# Substitutions in a nanobody against an ArsR-type helix-turn-helix protein

The nanobody covered a largely helical surface of a bacterial HTH ArsR-type domain-containing protein, where leucine and alanine side chains lay among polar groups. Both the structures and the binding changes described here were computational predictions, not observations.

Target: MPLRQRVVEDVARLFGVLAHPTRLRILTLLHAGEQDVSSLRDALGVPAANVSQHLALLRSRHVVTMRRQGTRIFYALRDPRVADVINRSLDILDDDVSQGRALHKAIELLRLRT

Starting nanobody: QVQLVESGGGLVQAGGSLRLSCTASGRTDSTVMMAWFRQAPGKERDRVSAIIWNGLFTWYHDSVKGRFTISRDNAKNTVYLQMNSLKPEDTAVYYCAAIERGRSYSASGYAYWGQGTQVTVSS

The two are predicted to dock like this:
Amino acid sequence: MPLRQRVVEDVARLFGVLAHPTRLRILTLLHAGEQDVSSLRDALGVPAANVSQHLALLRSRHVVTMRRQGTRIFYALRDPRVADVINRSLDILDDDVSQGRALHKAIELLRLRT
Amino acid sequence: QVQLVESGGGLVQAGGSLRLSCTASGRTDSTVMMAWFRQAPGKERDRVSAIIWNGLFTWYHDSVKGRFTISRDNAKNTVYLQMNSLKPEDTAVYYCAAIERGRSYSASGYAYWGQGTQVTVSS
Repeated sequence: MPLRQRVVEDVARLFGVLAHPTRLRILTLLHAGEQDVSSLRDALGVPAANVSQHLALLRSRHVVTMRRQGTRIFYALRDPRVADVINRSLDILDDDVSQGRALHKAIELLRLRT
Repeated sequence: QVQLVESGGGLVQAGGSLRLSCTASGRTDSTVMMAWFRQAPGKERDRVSAIIWNGLFTWYHDSVKGRFTISRDNAKNTVYLQMNSLKPEDTAVYYCAAIERGRSYSASGYAYWGQGTQVTVSS
């Protein structure tokens, strides 16, 4: 596979990894600091298997890293610039709609700090 | 050091509404998650709702979904809990709590707590 075509496909896979509400929420939680699976489960209020499945996908695309500390496994963002992608996506949504104050305010509450 | 101050509690009839406020002061950019807990007499303290300051996360206990809404005003460093369709079972002391950056999101990670505000829902 030519290098250019592989790069385009890798970019597409990265966006595919971001294209899920639960994964976006996980990235938001990890943007604020590393967490283990049980902490993410508790924060999200979803089954641990669901969290682990999403983390495995995020790790396979190198969006998150893991480290072991004793019996616990911690996940962190590999590159905090994933927050910039999310924020630019929010900018697009904010610009696209002649929306009332409620939508604009919701977007401002969702922005990740860098 | 972060200080949290709750307000907005009181006595209300069943079916009524209240809005709780939690204003943070001090190193407010050192907190990453804010939550409301409640504790009724003789019961354990339970998390009611949570919001992360920096993104796409809100959470609600099943017992309050659809009735309570958590929100924030970054300019005022304030988190709100809008409580609608209140039931006598919602009677409790409500506490605002915060997780500091670098801490676990589990219950043990809440390092800062307000003094609590009483909510009483009468029949």

Residues were numbered sequentially along each chain, not by an antibody scheme. Initially, the binder's CDR2 rested on target T28, L29, A43, L44 and L110, while CDR3 formed hydrogen bonds with L29, Q35 and S39. Each design was made from, and compared with, the best so far, termed the template.

## R101→P

Proline replaced CDR3 R101, which grazed target H31 and A32. The design was predicted to bind more weakly and had no reliable pose. Such light contacts explained little, although proline may have constrained the loop.

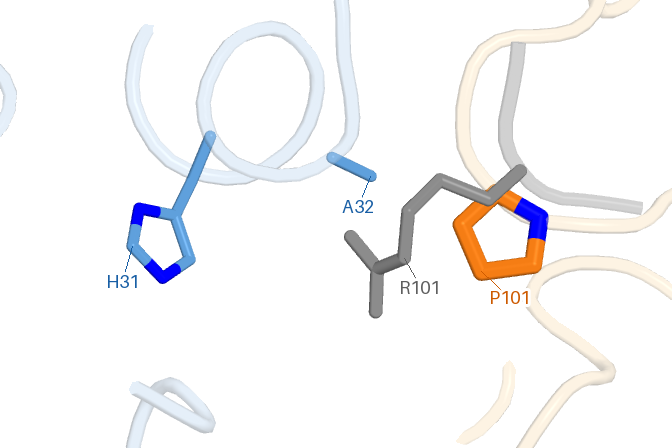
R101→P beside target H31 and A32, with the old side chain gray, the new one orange and target residues blue. These views use one predicted model apiece and draw its polar contacts as dashes; the text counts only contacts that most of the models share.

## N54→L, F57→D and S104→D

In the binder, N54 skimmed target T28 and L110 to L112, F57 lay against L29, A43 and L44, and S104 hydrogen-bonded to S39. Substituting all three was expected to reduce affinity sharply. No dependable pose emerged. Aspartate on a nonpolar patch was a plausible cause, but was not tested alone.

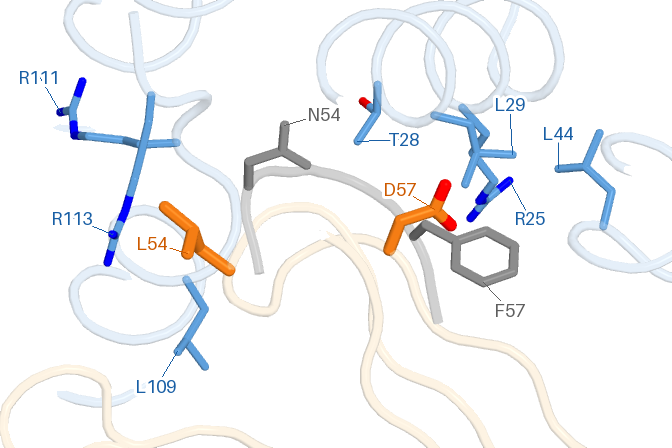
N54→L and F57→D overlaid on the template pose, near target T28, L29, L44 and R111.

## S104→A

Alanine removed the CDR3 hydroxyl that bonded to target S39. The modelled interface deteriorated severely, and the binder's placement became uncertain. The hydroxyl may have supported the loop's shape as well as that bond.

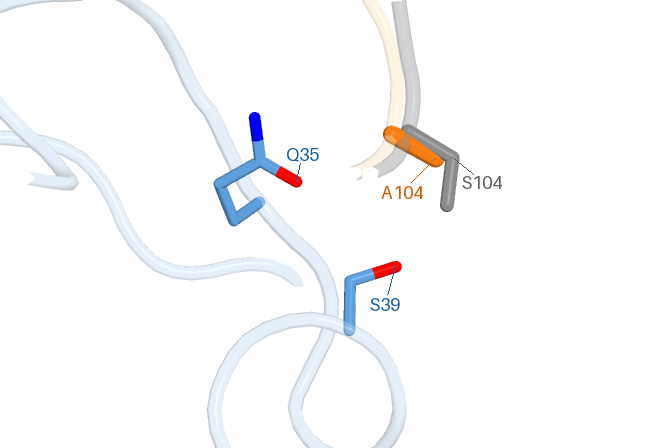
S104→A beside target Q35 and S39.

## N54→G, F57→W and Y105→Q

This design altered the binder's peripheral N54, its hydrophobic F57 and CDR3 Y105, which contacted target L29, Q35, S39 and A43 and bonded to the L29 backbone. It was expected to be a much weaker binder and could not be placed reliably. Losing the tyrosine ring or crowding position 57 could each have contributed.

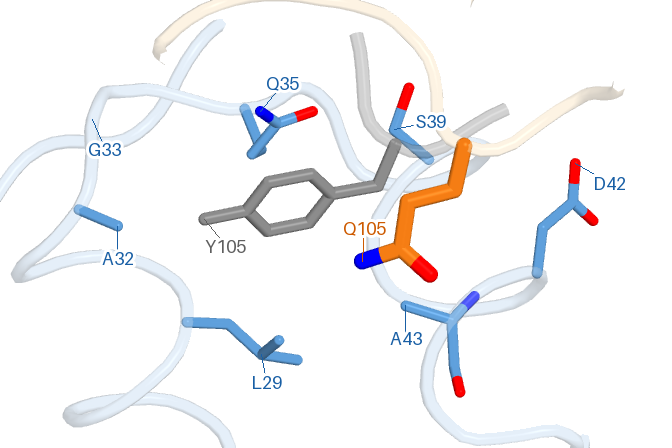
Y105→Q overlaid on the template pose, near target L29, Q35, S39 and A43.

## V32→W

CDR1 V32, which touched target A32, was enlarged to tryptophan. Predicted affinity was essentially unchanged, and the template was retained. The ring also reached target H31, and the pose shifted: binder W59 engaged target L44, but CDR3 lost hydrogen bonds to S39 and Q35. Gains and losses apparently cancelled.

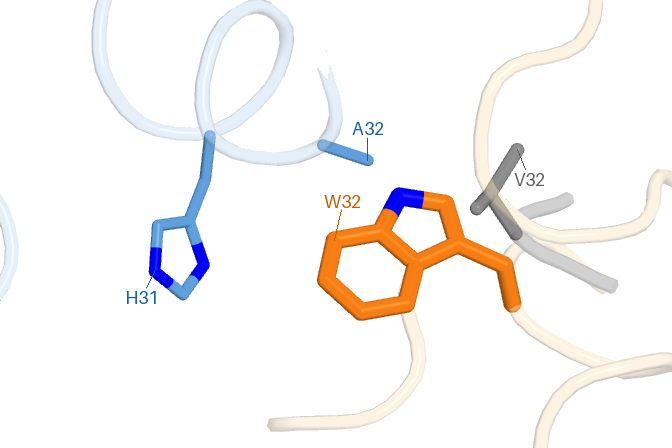
V32→W beside target H31 and A32.

## W59→I, S104→R and S106→K

Binder W59 brushed target A43 to G45, S104 bonded to S39, and S106 lay at the edge of S39 and D42. Replacing them together was predicted to impair binding, and left the pose unresolved. Long cationic side chains may have fitted poorly where serines had been, though losing tryptophan could also have mattered.

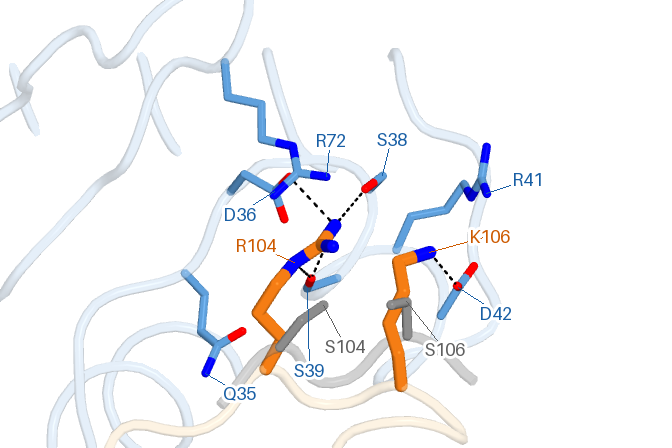
S104→R and S106→K near target Q35, S39, R41 and D42.

## R101→G

Glycine deleted the binder side chain that lightly touched target H31 and A32. This was expected to reduce affinity, and no convincing pose resulted. Since both glycine and proline fared poorly, arginine may have helped maintain the CDR3 conformation.

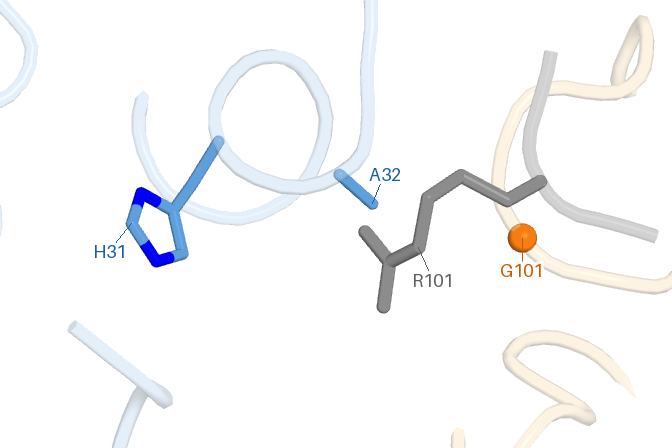
R101→G beside target H31 and A32.

## Y105→T

Threonine replaced the CDR3 tyrosine lodged among target L29, Q35, S39 and A43. The modelled interface deteriorated, with no well-defined pose. Threonine retained a hydroxyl but was probably too short to fill the site or reach the L29 backbone.

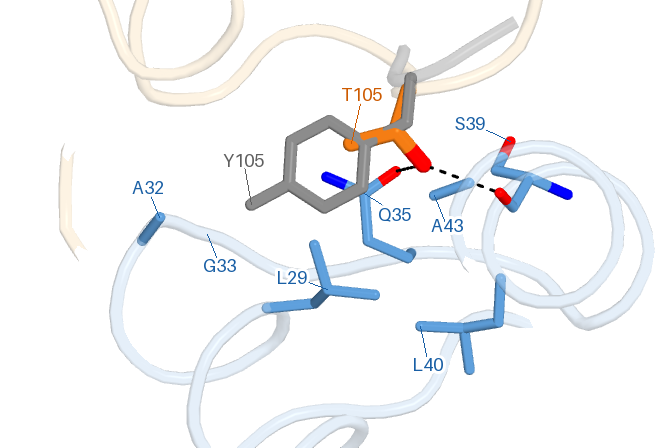
Y105→T near target L29, Q35, S39 and A43.

## Y105→E

The same tyrosine, with its bond to target L29, was exchanged for glutamate. The design was predicted to bind far more weakly. Its contacts could not be established, but a carboxylate near target L29 and A43 would probably have been costly to desolvate.

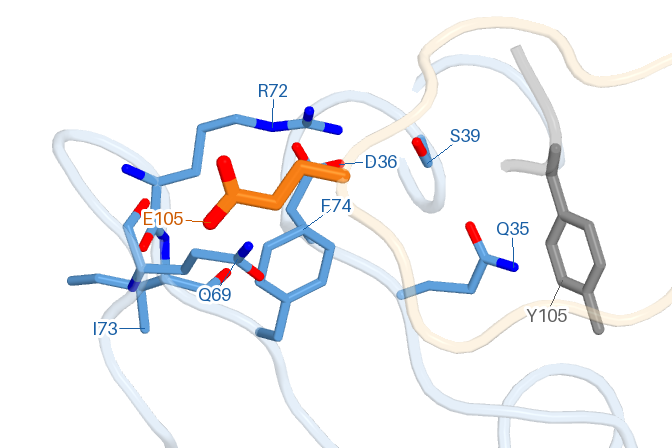
Y105→E overlaid on the template pose, with target Q35, D36, S39 and R72.

## G102→R

Arginine was introduced at CDR3 G102, which made only marginal contact with target A32. The substitution was predicted to impair binding severely and gave no trustworthy pose. The loop may have needed glycine's small size or backbone freedom.

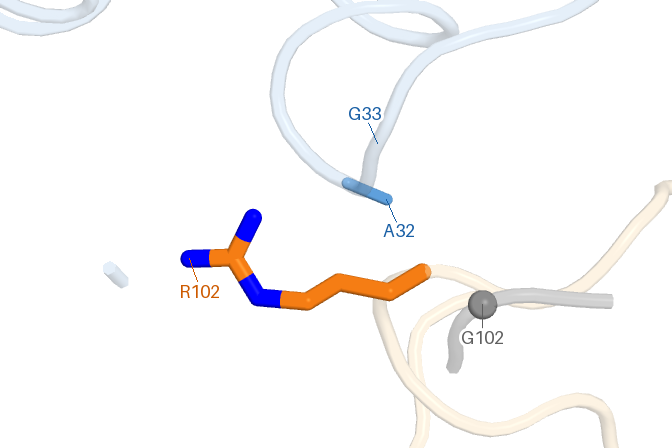
G102→R beside target A32 and G33.

## Y105→L

Leucine replaced the binder ring that spanned target L29, Q35, S39 and A43. The result was expected to be a weaker binder, so the starting nanobody remained the template. In a shifted pose, leucine contacted target L29, A32 and Q35 and kept the backbone bond to Q35. The bond to L29 disappeared, as did that from binder R47 to target D42, suggesting that hydrophobicity alone was insufficient.

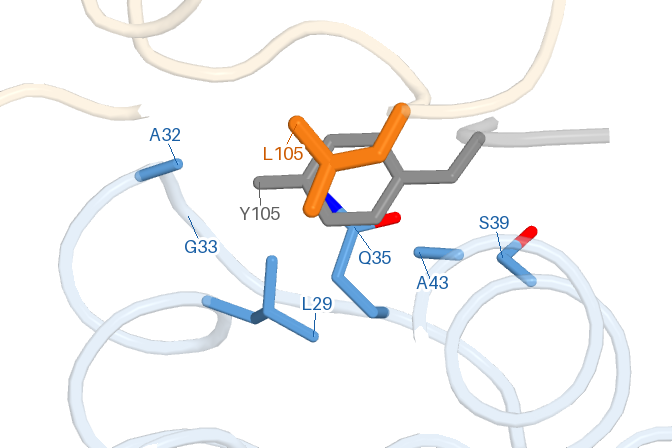
Y105→L near target L29, A32 and Q35.

## L56→F

CDR2 L56, resting on target T28 and L110, became phenylalanine. This was expected to enhance affinity, and the design became the template. F56 contacted target L24, R25, I86, L90 and L110, and its backbone bonded to T28, while binder W59 gained packing and a hydrogen bond with target L44. Broader nonpolar burial probably accounted for the gain.

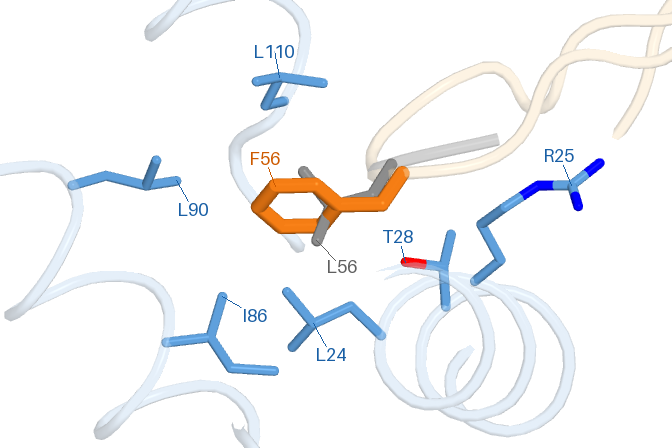
L56→F among target L24, R25, T28, I86, L90 and L110.

## I52→Y

Tyrosine replaced CDR2 I52, which lay against target T28 and L29. The design was predicted to bind more weakly and was set aside. Y52 kept both contacts and bonded to the T28 backbone, but binder F56 lost its own bond to T28 and its contact with target L24. The aromatic residues may have competed for room.

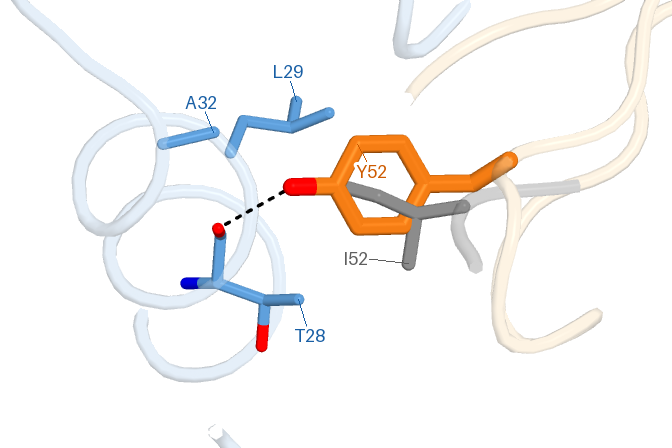
I52→Y beside target T28, L29 and A32.

## F57→I

Isoleucine replaced CDR2 F57, which in this template covered target R25, L29, A43 and L44. Predicted binding hardly changed, and the template stood. I57 kept all but A43, which binder M33 now touched, so a branched aliphatic side chain appeared sufficient.

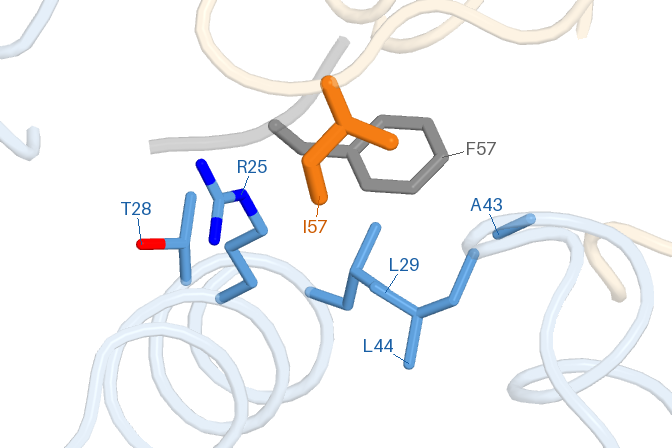
F57→I near target R25, L29, A43 and L44.

## I52→Y, F56→L and F57→I

The two preceding substitutions were combined with a return to leucine at binder position 56. In the template, I52 and F57 shared target L29, while F56 extended towards L24, I86 and L90. The modelled interface improved, and this design became the template.

Y52 bonded to the target T28 backbone, and the L56 backbone bonded to target R25. I57 contacted target R25, T28, L29 and L44, and binder W53 newly lay along target R111 to R113. Smaller neighbours may have let tyrosine settle, although the predicted gain belonged to the combination.

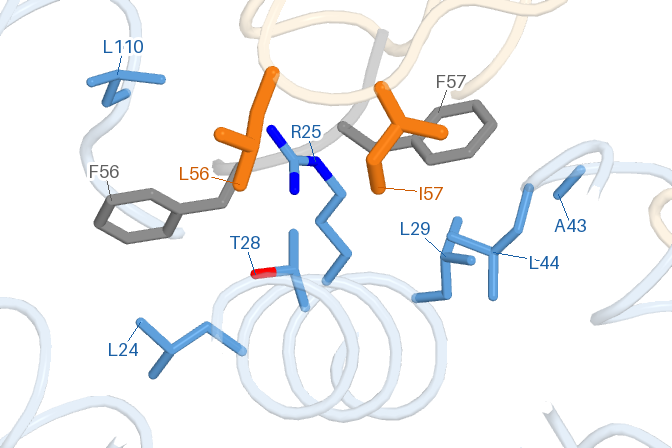
F56→L and F57→I near target R25, T28, L29, L44 and L110.

## R103→H

Histidine replaced CDR3 R103, whose backbone bonded to target Q35. Affinity was expected to stay about the same, and the substitution was not kept. The bond persisted, consistent with a contact that did not depend on the side chain.

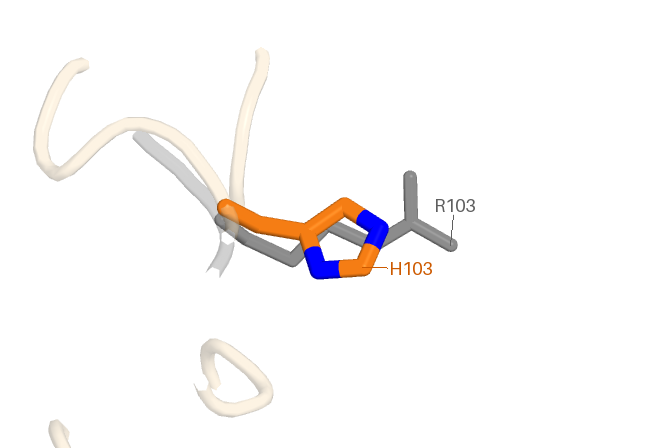
R103→H, with no target residue near enough to be drawn.

## The final design and what the predictions favored

The best design differed from the start only by I52→Y and F57→I. It was predicted to bind far more tightly than the starting nanobody, although its interface was modelled with only moderate confidence.

Final nanobody: QVQLVESGGGLVQAGGSLRLSCTASGRTDSTVMMAWFRQAPGKERDRVSAIYWNGLITWYHDSVKGRFTISRDNAKNTVYLQMNSLKPEDTAVYYCAAIERGRSYSASGYAYWGQGTQVTVSS

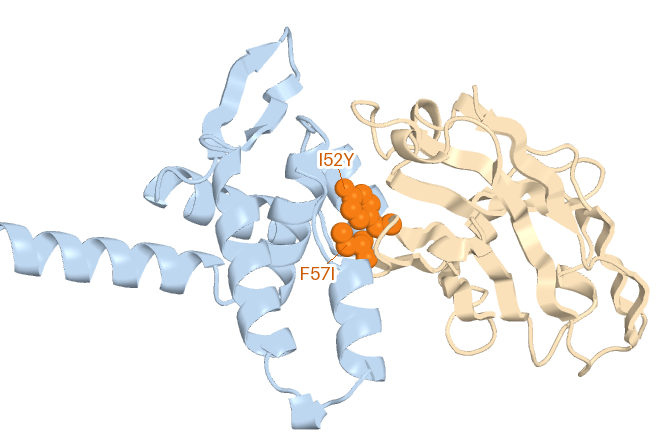
The final complex, with the target pale blue, the binder pale orange, and the substituted Y52 and I57 as orange spheres.

The predictions favored a closely fitted, largely nonpolar CDR2 over target R25, T28, L29, L44 and L110. Tyrosine at binder position 52, bonded to the T28 backbone, was favored alongside aliphatic L56 and I57, but not alongside two phenylalanines. Phenylalanine at 56 was useful when position 52 remained isoleucine.

In CDR3, the predictions favored Y105, which combined a ring against target L29, Q35, S39 and A43 with a hydroxyl that reached the L29 backbone. Shorter, aliphatic or acidic replacements were disfavored. So were the tested substitutions of binder R101, G102 and S104, despite their modest contacts, whereas binder positions 32 and 103 tolerated the alternatives tried.